A nanobody against a Nocardia DUF3558 protein

A phenylalanine on a strand, with acidic side chains for company, marks the site this nanobody covers on a DUF3558 domain-containing protein from Nocardia. No binding measurements enter this account; every structure and every effect is a prediction.

Target sequence: MFDPCTWIDDATLSKLGYAPESRARSLADIHGEYTFLSCEYKSPDSVYSLNIMSGNRTMAEGRAKFTSDGDQIQDTTIDGRQAMIVREKAGDFCSVVVQDKVGYIDFDRSIASFLITSGPVPERCSGIVDLVKEILPRVGNN

Starting nanobody: QVQLVESGGGLVQAEGSLRLSCLVSGDNISLFNMGWYRQAPGKQREFVARILNNGFASYADSVRGRFTISKDNSKKTLYLQMGSLQPEDTAVYYCRLMELDSYWGQGTQVTVSS

Predicted structure:
């Protein structure tokens, strides 16, 4: 299972605009039957936060959960993997969910848009697919 | 078994303030990804604010600058500090815990009079 805290090198995180020293393992286990590994990163200016969760929940189970939550789902393919771009109404965050060998990986990026003082506030999903493509080689083959 | 119980709602004058609380109960519960949502009469439930494990907070445009989300992991409690309240903020406010699945509270009514 991909571990988002230990399998992503510091150079890749820095290239993507995240401080490697901000790395923080997050843990969640409500059901006991699902296994997941979760890690959080922040940009040095604290404008962006990235949470990456790898787990054994299937793409179909993830879709059912997002649909039940009322999220907008856009289906796509990223580097040959089944993927979903998931948007909650009126939020400053976006999830890109990609298929992995045992389940899916969720790349959830948040923007503190009120901290952006120069230029337009980016669309909440802008650039996330490119970020995912940069990390996927560290996940390995599907 | 996970339970979320909201409190702190009530009637308040426009420009007033309220602080909502959400107590989370259950064994081995992480406040990993929590949020506040609201539903006004005849409308769909809408996002208000979200806080992540690392404390990073996100807000809907309509409440940015007026509301502050926070949590206290030791007390298993999520908060929403609401300021500069307006009649359009009148709604039932719901607490949400999202790990693998979403868990919702029963809601607390907030009514803002003009």
């Amino acid at each position: 299972m991909f571990d988002p805290c230990t399998w992503i090198d510091d150079a890749t995180l820095s290239k993507l605009g995240y401080a490697p020293e901000s790395r923080a393992r997050s843990l969640a286990d409500i059901h006991g039957e699902y296994t997941f590994l979760s890690c959080e990163y922040k940009s040095p200016d604290s404008v962006y936060s990235l949470n990456i969760m790898s787990g054994n929940r299937t793409m179909a189970e993830g879709r059912a959960k997002f649909t039940s939550d009322g999220d907008q789902i856009q289906d796509t393919t990223i580097d040959g993997r089944q993927a979903m771009i998931v948007r909650e109404k009126a939020g400053d965050f976006c999830s890109v969910v990609v298929q992995d060998k045992v389940g899916y990986i969720d790349f959830d990026r948040s923007i503190a848009s009120f901290l952006i003082t120069s230029g337009p506030v980016p669309e909440r999903c802008s650039g996330i697919v490119d970020l995912v493509k940069e990390i996927l080689p560290r996940v390995g083959n599907n | 078994q996970v339970q979320l119980v909201e409190s702190g709602g009530g009637l308040v004058q426009a420009e007033g303030s309220l602080r909502l609380s959400c107590l989370v109960s259950g064994d081995n519960i992480s406040l990993f990804n929590m949020g506040w949502y609201r539903q006004a009469p005849g409308k769909q439930r809408e996002f208000v604010a979200r806080i992540l494990n690392n404390g990073f907070a996100s807000y809907a445009d309509s409440v940015r600058g007026r509301f502050t989300i926070s949590k206290d992991n030791s007390k298993k409690t999520l908060y929403l500090q609401m300021g500069s309240l307006q009649p359009e903020d009148t709604a039932v406010y719901y607490c949400r815990l999202m790990e693998l699945d979403s868990y919702w509270g029963q809601g607390t009514q907030v009514t803002v009079s003009s």

Numbering runs sequentially along each chain, with no antibody scheme. In the starting model, the nanobody's CDR2 lies across the target strands bearing that phenylalanine, Phe93, along with Glu40, Ser49 and Asp108. CDR3 reaches from the target's Tyr34 and Phe36 to its helical Lys65 and Asp69, while CDR1 sits near its Ser26. Each variant is built on, and compared with, the working design, meaning the best so far.

Variant 1. Carrying Arg50Tyr and Arg96His, the modelled complex appears far less stable than the starting one. In CDR2, Arg50 lies against the target's Phe93, salt-bridges to Asp108 and hydrogen-bonds to Ser110. In CDR3, Arg96 pairs with the target's Asp69 and Glu88, despite Lys65 nearby. The variant has no reliable pose, plausibly because neither ring supplies arginine's charge and reach.

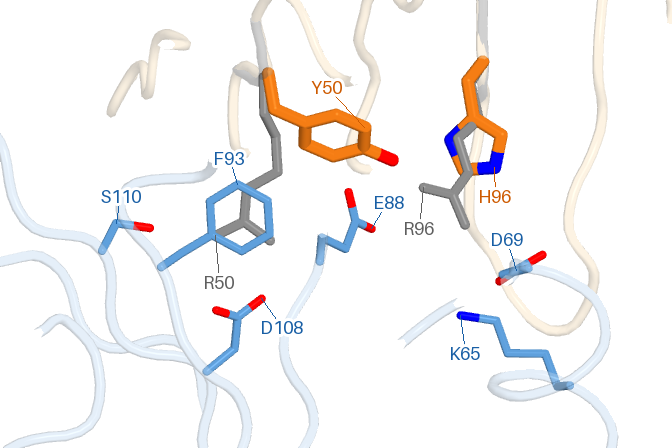
Arg50Tyr and Arg96His laid onto the earlier pose near the target's Asp69, Glu88, Phe93 and Asp108, with old side chains gray, new ones orange and target residues blue. Dashes in these pictures mark polar contacts in a single prediction; the text counts only contacts that most of the models share.

Variant 2. The Arg50Trp, Asn54Tyr variant is predicted to lose a great deal of affinity. Asn54, in CDR2, normally rests against the target's Glu40 and makes a backbone hydrogen bond with it. No dependable placement emerges, so I can only suspect lost charge at 50, excess bulk at 54, or both.

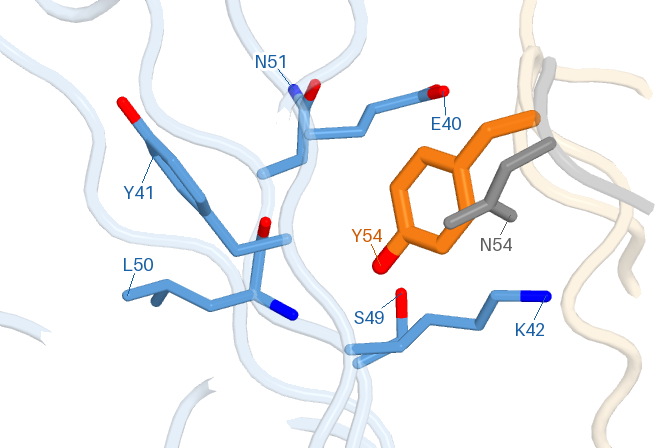
Asn54Tyr laid onto the earlier pose, near the target's Glu40, Lys42 and Ser49.

Variant 3. Following Arg50Tyr and Asp101Glu, the complex shows severely impaired binding in the prediction. Asp101, in CDR3, forms a salt bridge with the target's Arg57, which glutamate could in principle keep. The pose is again undefined, and the conservative nature of that edit points suspicion at the loss of Arg50.

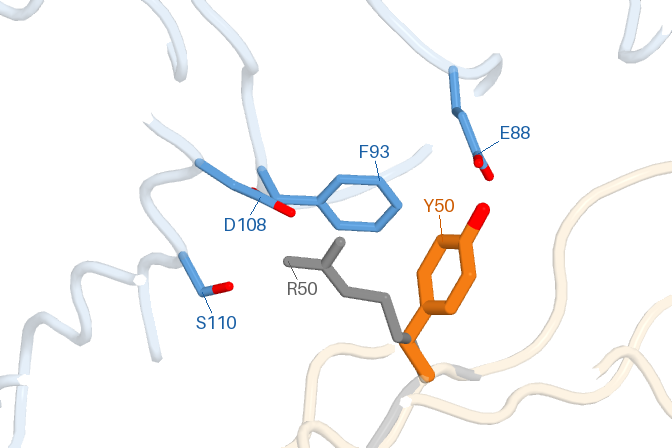
Arg50Tyr laid onto the earlier pose, facing the target's Phe93, Asp108 and Ser110.

Variant 4. With Phe32His and Leu100Met, the computed complex appears about as stable as the working design. Phe32, in CDR1, covers the target's Ser26, Ala28, Ser38 and Asn51, whereas histidine only grazes Ser26 and Ala28. In CDR3, methionine gives up leucine's contact with the target's His31 and Tyr34 but keeps Phe36, Met53 and Arg57, including the backbone hydrogen bond to Arg57. A flexible hydrophobic chain seems an adequate substitute.

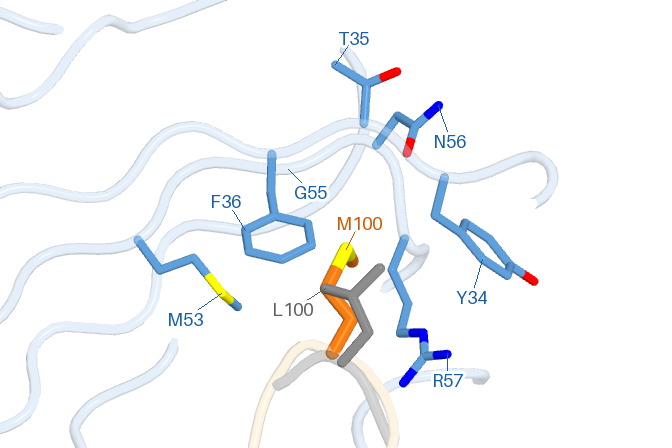
Leu100Met among the target's Tyr34, Phe36, Met53 and Arg57.

Variant 5. The Leu52Arg, Phe56Leu variant is expected to lose affinity heavily. In CDR2, Arg52 gains salt bridges to the target's Glu40 and Asp108 and contact with Phe93, where leucine made only glancing contacts. But Phe56 had spread over the target's Lys42, Val47, Tyr48, Ser49, Ser110 and Ala112, and Leu56 merely brushes Ser49. The pose shifts, and Arg50 loses its hydrogen bond to the target's Ser110. New ion pairs evidently guarantee nothing.

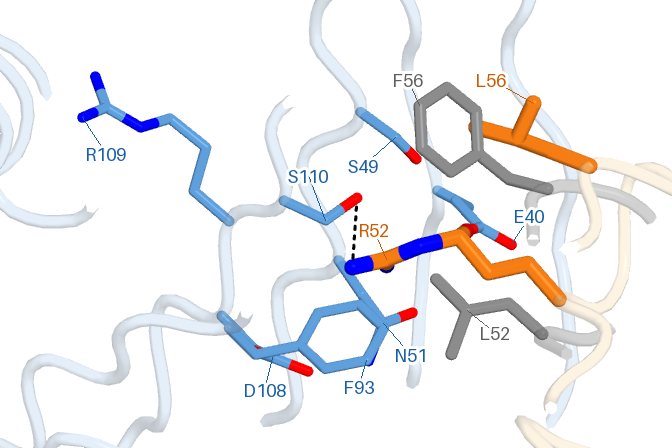
Leu52Arg and Phe56Leu beside the target's Glu40, Ser49, Phe93 and Asp108.

Variant 6. After Arg96Trp and Leu100Phe, predicted binding is impaired. Trp96 finds no lasting partner, so the salt bridges to the target's Asp69 and Glu88 disappear. Phe100 keeps the target's Tyr34, Phe36 and the backbone bond to Arg57, adding Ile30 but losing His31 and Met53. The missing charge is a likely cause, though the ring may contribute.

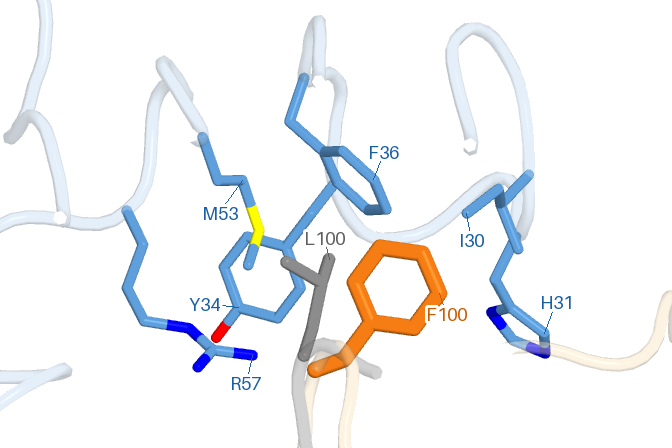
Leu100Phe with the target's Ile30, Tyr34, Phe36 and Arg57.

Variant 7. Carrying Phe32Ile and Ser102Gly, the modelled complex appears roughly as stable as the working design. Ile32 settles on the target's Ser26 and Leu27, and glycine removes a CDR3 hydrogen bond to the target's Asp69. Arg96 loses its bridge to the target's Glu88, while the binder's Met98 gains a backbone hydrogen bond with the target's Lys65. Losses and gains may simply cancel.

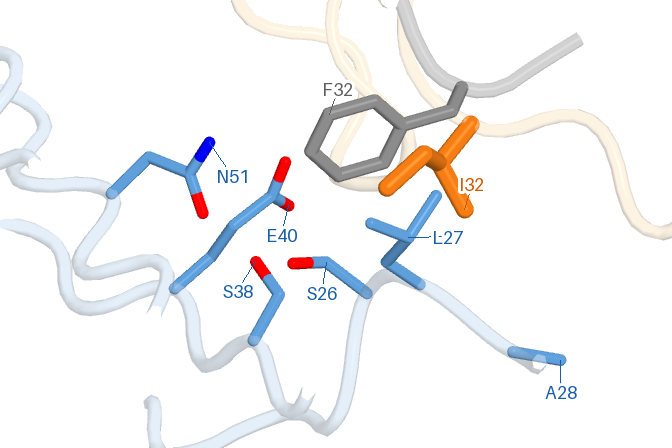
Phe32Ile near the target's Ser26, Leu27 and Ser38.

Variant 8. The Ser58Leu, Ser102His variant is predicted to lose much of its affinity. Ser58, in CDR2, only skims the target's Asp92 and Ile111, and Ser102 hydrogen-bonds to its Asp69. The variant has no trustworthy pose. Since glycine was tolerated at 102, crowding by either larger side chain seems likelier than the lost hydrogen bond.

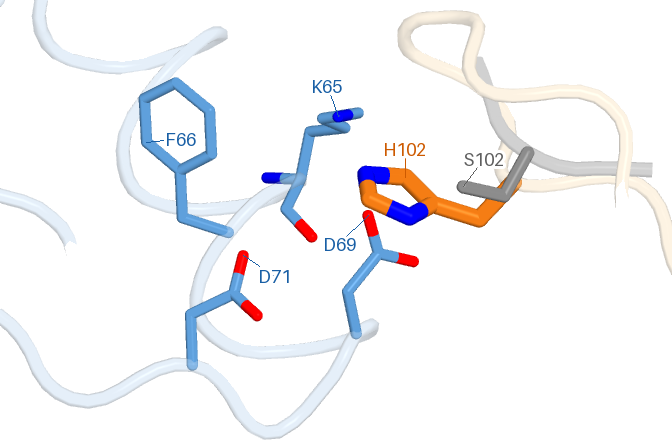
Ser102His laid onto the earlier pose, beside the target's Lys65, Phe66 and Asp69.

Variant 9. Following Ser30Tyr and Tyr59Thr, computed binding is essentially unchanged. In CDR1, Tyr30 rests on the target's Leu27, which serine hardly reached. In CDR2, position 59 trades a faint contact with the target's Asp92 for one with Phe114. Both positions look peripheral.

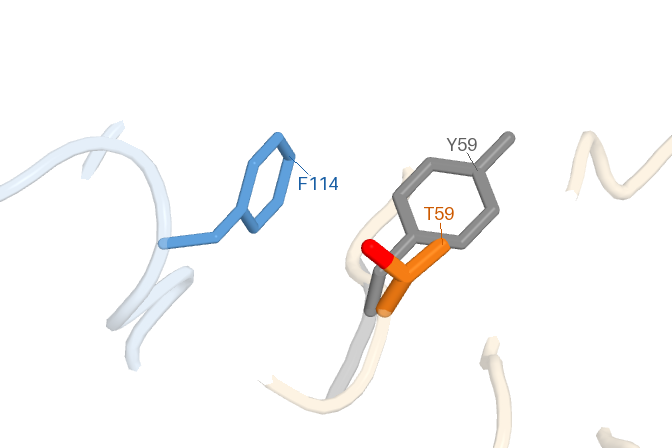
Tyr59Thr near the target's Phe114, with the old binder laid onto the new pose.

Variant 10. With Arg50Val and Asn53Ser, the predicted complex appears far less stable than the working design. Asn53, in CDR2, touches the target's Ser26 and makes a backbone hydrogen bond with Glu40. No convincing pose is found. A small residue at 50 fares no better than the aromatics, suggesting that bulk alone is not the trouble.

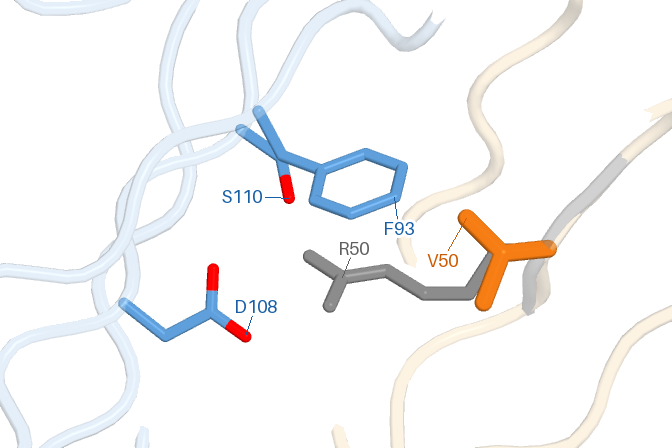
Arg50Val laid onto the earlier pose, opposite the target's Phe93, Asp108 and Ser110.

Variant 11. The Tyr59His, Leu100Glu variant is expected to lose affinity. His59 is as loosely engaged with the target's Asp92 as tyrosine was. Glu100 gains a salt bridge to the target's Arg57 but lets go of His31 and Tyr34. I infer that the ion pair does not repay placing a carboxylate against the target's hydrophobic Phe36 and Met53.

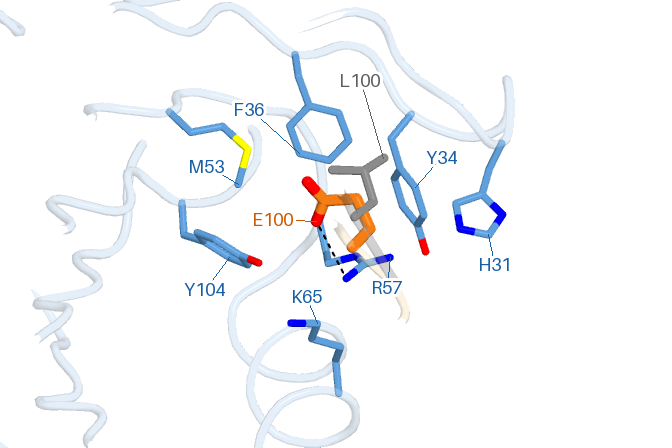
Leu100Glu among the target's Tyr34, Phe36, Met53 and Arg57.

Variant 12. After Phe32Pro and Asn54Ser, predicted binding stays about the same. Proline retains only a trace of contact with the target's Ser26, further evidence that the ring at 32 is dispensable. Ser54 keeps the backbone hydrogen bond with the target's Glu40 and adds one from its side chain, although the binder's Asn53 loses its own. A small polar residue seems to suit position 54.

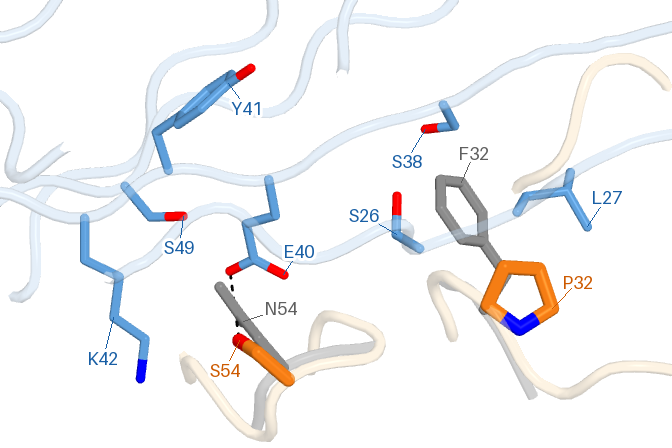
Phe32Pro and Asn54Ser near the target's Ser26, Glu40 and Ser49.

Variant 13. Carrying Arg96Gly and Tyr103Lys, the modelled complex appears less stable than the working design. Gly96 cannot reach the target's Asp69 or Glu88. Lys103, in CDR3, abandons tyrosine's packing on the target's Ile30 and hydrogen bond to His31. The pose shifts and the framework's Tyr37 loses its hydrogen bond to the target's Glu88. Either edit could be responsible.

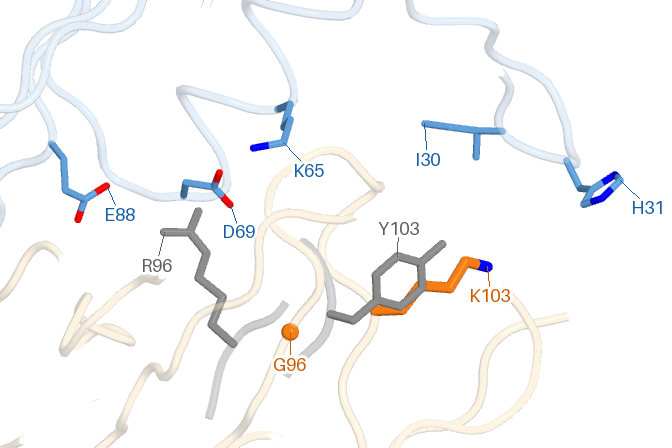
Arg96Gly and Tyr103Lys with the target's Ile30, His31, Asp69 and Glu88.

Variant 14. The Ile29Val, Asn33Ile variant is predicted to gain affinity, and it becomes the working design. Both edits are in CDR1. Val29 drops isoleucine's contact with the target's Ile30, and Ile33, like asparagine, scarcely meets its Asp108. Elsewhere the framework's Gln44 gains a hydrogen bond to the target's Lys89, while the binder's Glu99 now sits close to the like-charged target Asp29. These contacts do not really explain the gain.

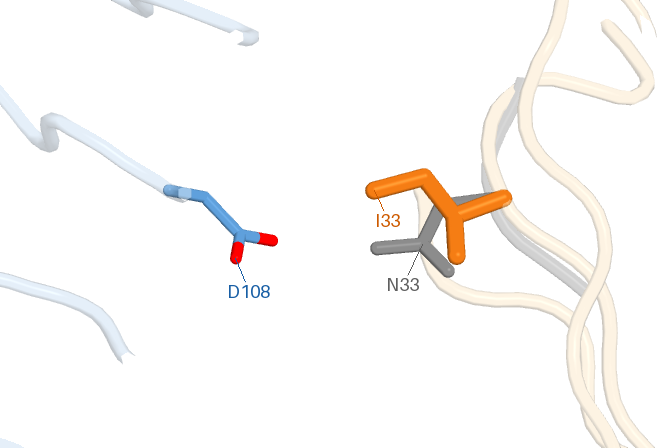
Asn33Ile near the target's Asp108.

Variant 15. Following Arg50Trp and Leu100Tyr, computed binding is badly impaired. Arg50's hold on the target's Phe93, Asp108 and Ser110 is removed, as is the leucine that fits among its His31, Tyr34, Phe36 and Arg57. The pose cannot be assigned with confidence. Every Arg50 replacement so far has ended this way, so the variant says little about Tyr100.

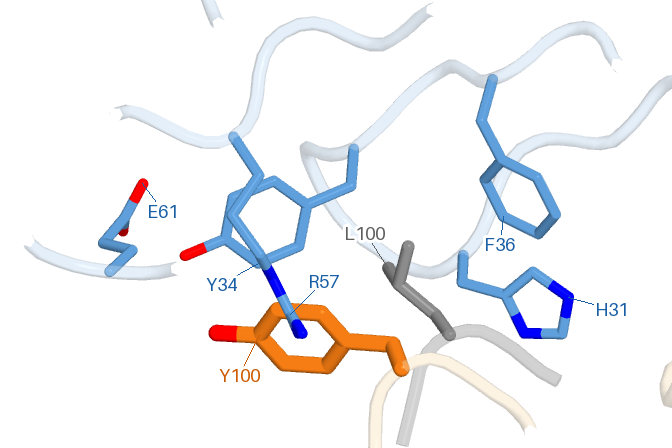
Leu100Tyr laid onto the earlier pose, among the target's His31, Tyr34, Phe36 and Arg57.

Variant 16. With Phe32Leu and Ile33Leu, the predicted complex appears about as stable as the working design. Phe32 here covers the target's Ser26, Leu27, Ser38, Asn51 and Met53, and leucine keeps only Ser26. Leu33 stays at the fringe of the target's Asp108. Broad contact at 32 again seems to be worth little.

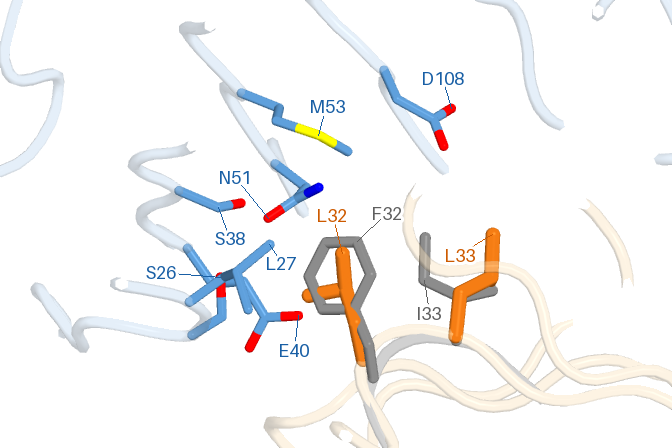
Phe32Leu and Ile33Leu near the target's Ser26, Leu27, Asn51 and Asp108.

Variant 17. The Asn54His, Phe56Tyr variant is expected to lose affinity sharply. His54 still hydrogen-bonds to the target's Glu40 but loses the Lys42 contact and Ser49 hydrogen bond that asparagine makes in the working design. Tyr56 hydrogen-bonds to the backbone of the target's Ser46 and keeps Ser49, but leaves Val47, Tyr48 and Ser110 through Ala112. The framework's Arg64 also loses the target's Asp92 and Ser113. Perhaps the hydroxyl unseats the ring, though the bulkier residue at 54 may share the blame.

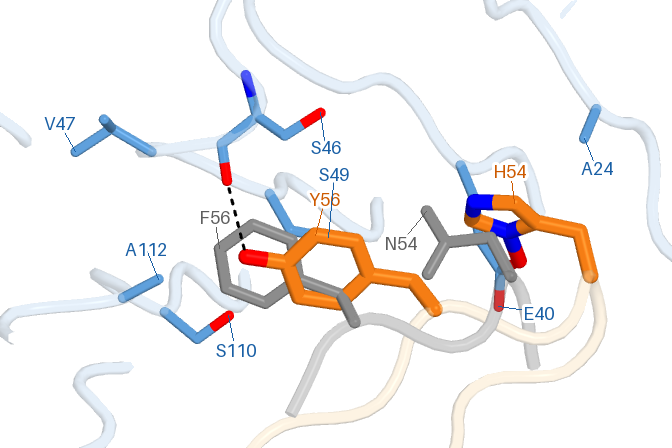
Asn54His and Phe56Tyr with the target's Glu40, Ser46, Val47 and Ser49.

Variant 18. After Met98Asp and Glu99Leu, predicted binding improves, and both CDR3 edits are kept. Met98 only grazed the target's Glu88, whereas Asp98 forms a salt bridge with its Lys65, albeit close to Asp69. Leu99 removes the charge beside the target's Asp29 and nestles against Leu27 and Phe36. The binder's Ser30 also gains a hydrogen bond to the target's Asp29. Both edits make chemical sense, but their shares cannot be separated.

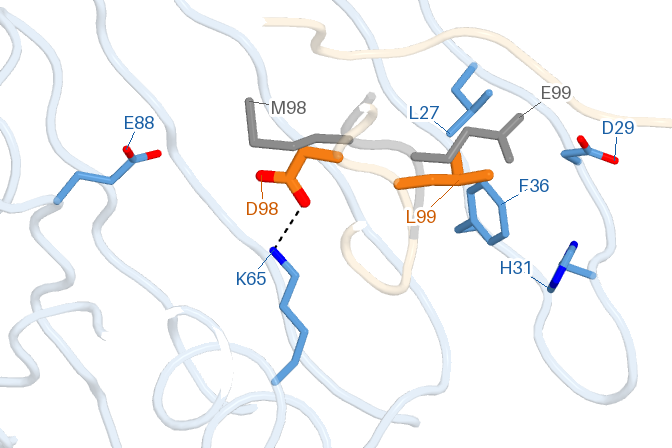
Met98Asp and Glu99Leu with the target's Leu27, Asp29, Phe36 and Lys65.

The best design overall is variant 18, carrying Ile29Val, Asn33Ile, Met98Asp and Glu99Leu. It is predicted to bind far better than the start, with a confidently modelled interface.

Final nanobody: QVQLVESGGGLVQAEGSLRLSCLVSGDNVSLFIMGWYRQAPGKQREFVARILNNGFASYADSVRGRFTISKDNSKKTLYLQMGSLQPEDTAVYYCRLDLLDSYWGQGTQVTVSS

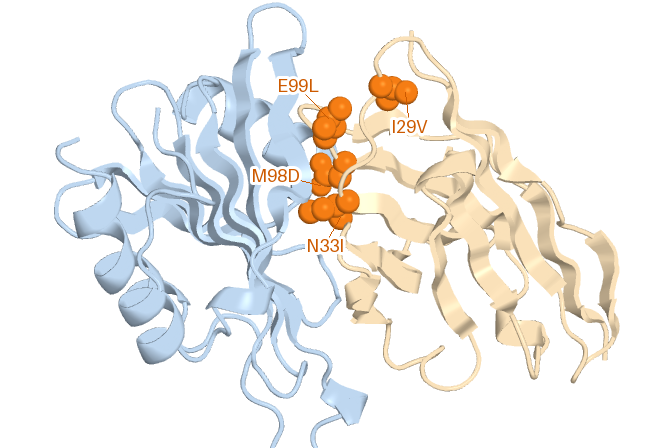
The whole final complex, target pale blue and binder pale orange, with side chains that differ from the start as orange spheres.

Because the edits came in pairs, what this target wants remains an inference. The predictions favor arginine at binder position 50, against the target's Phe93, Asp108 and Ser110, and at 96, between its Asp69 and Glu88. In CDR2 they favor phenylalanine at 56, over the target's Val47 to Ser49 and Ser110 to Ala112, and a small polar residue at 54, beside its Glu40. In CDR3 they favor an acid at 98 for the target's Lys65, leucine at 99 for its Leu27 and Phe36, and leucine or methionine at 100. Val29 with Ile33 is preferred for unclear reasons, while binder positions 30, 32 and 59 look permissive.

The predictions argue against replacing either arginine or Phe56, and against rings at 54 or 100, an acid at 99 or 100, and enlarging the serines at 58 and 102 together.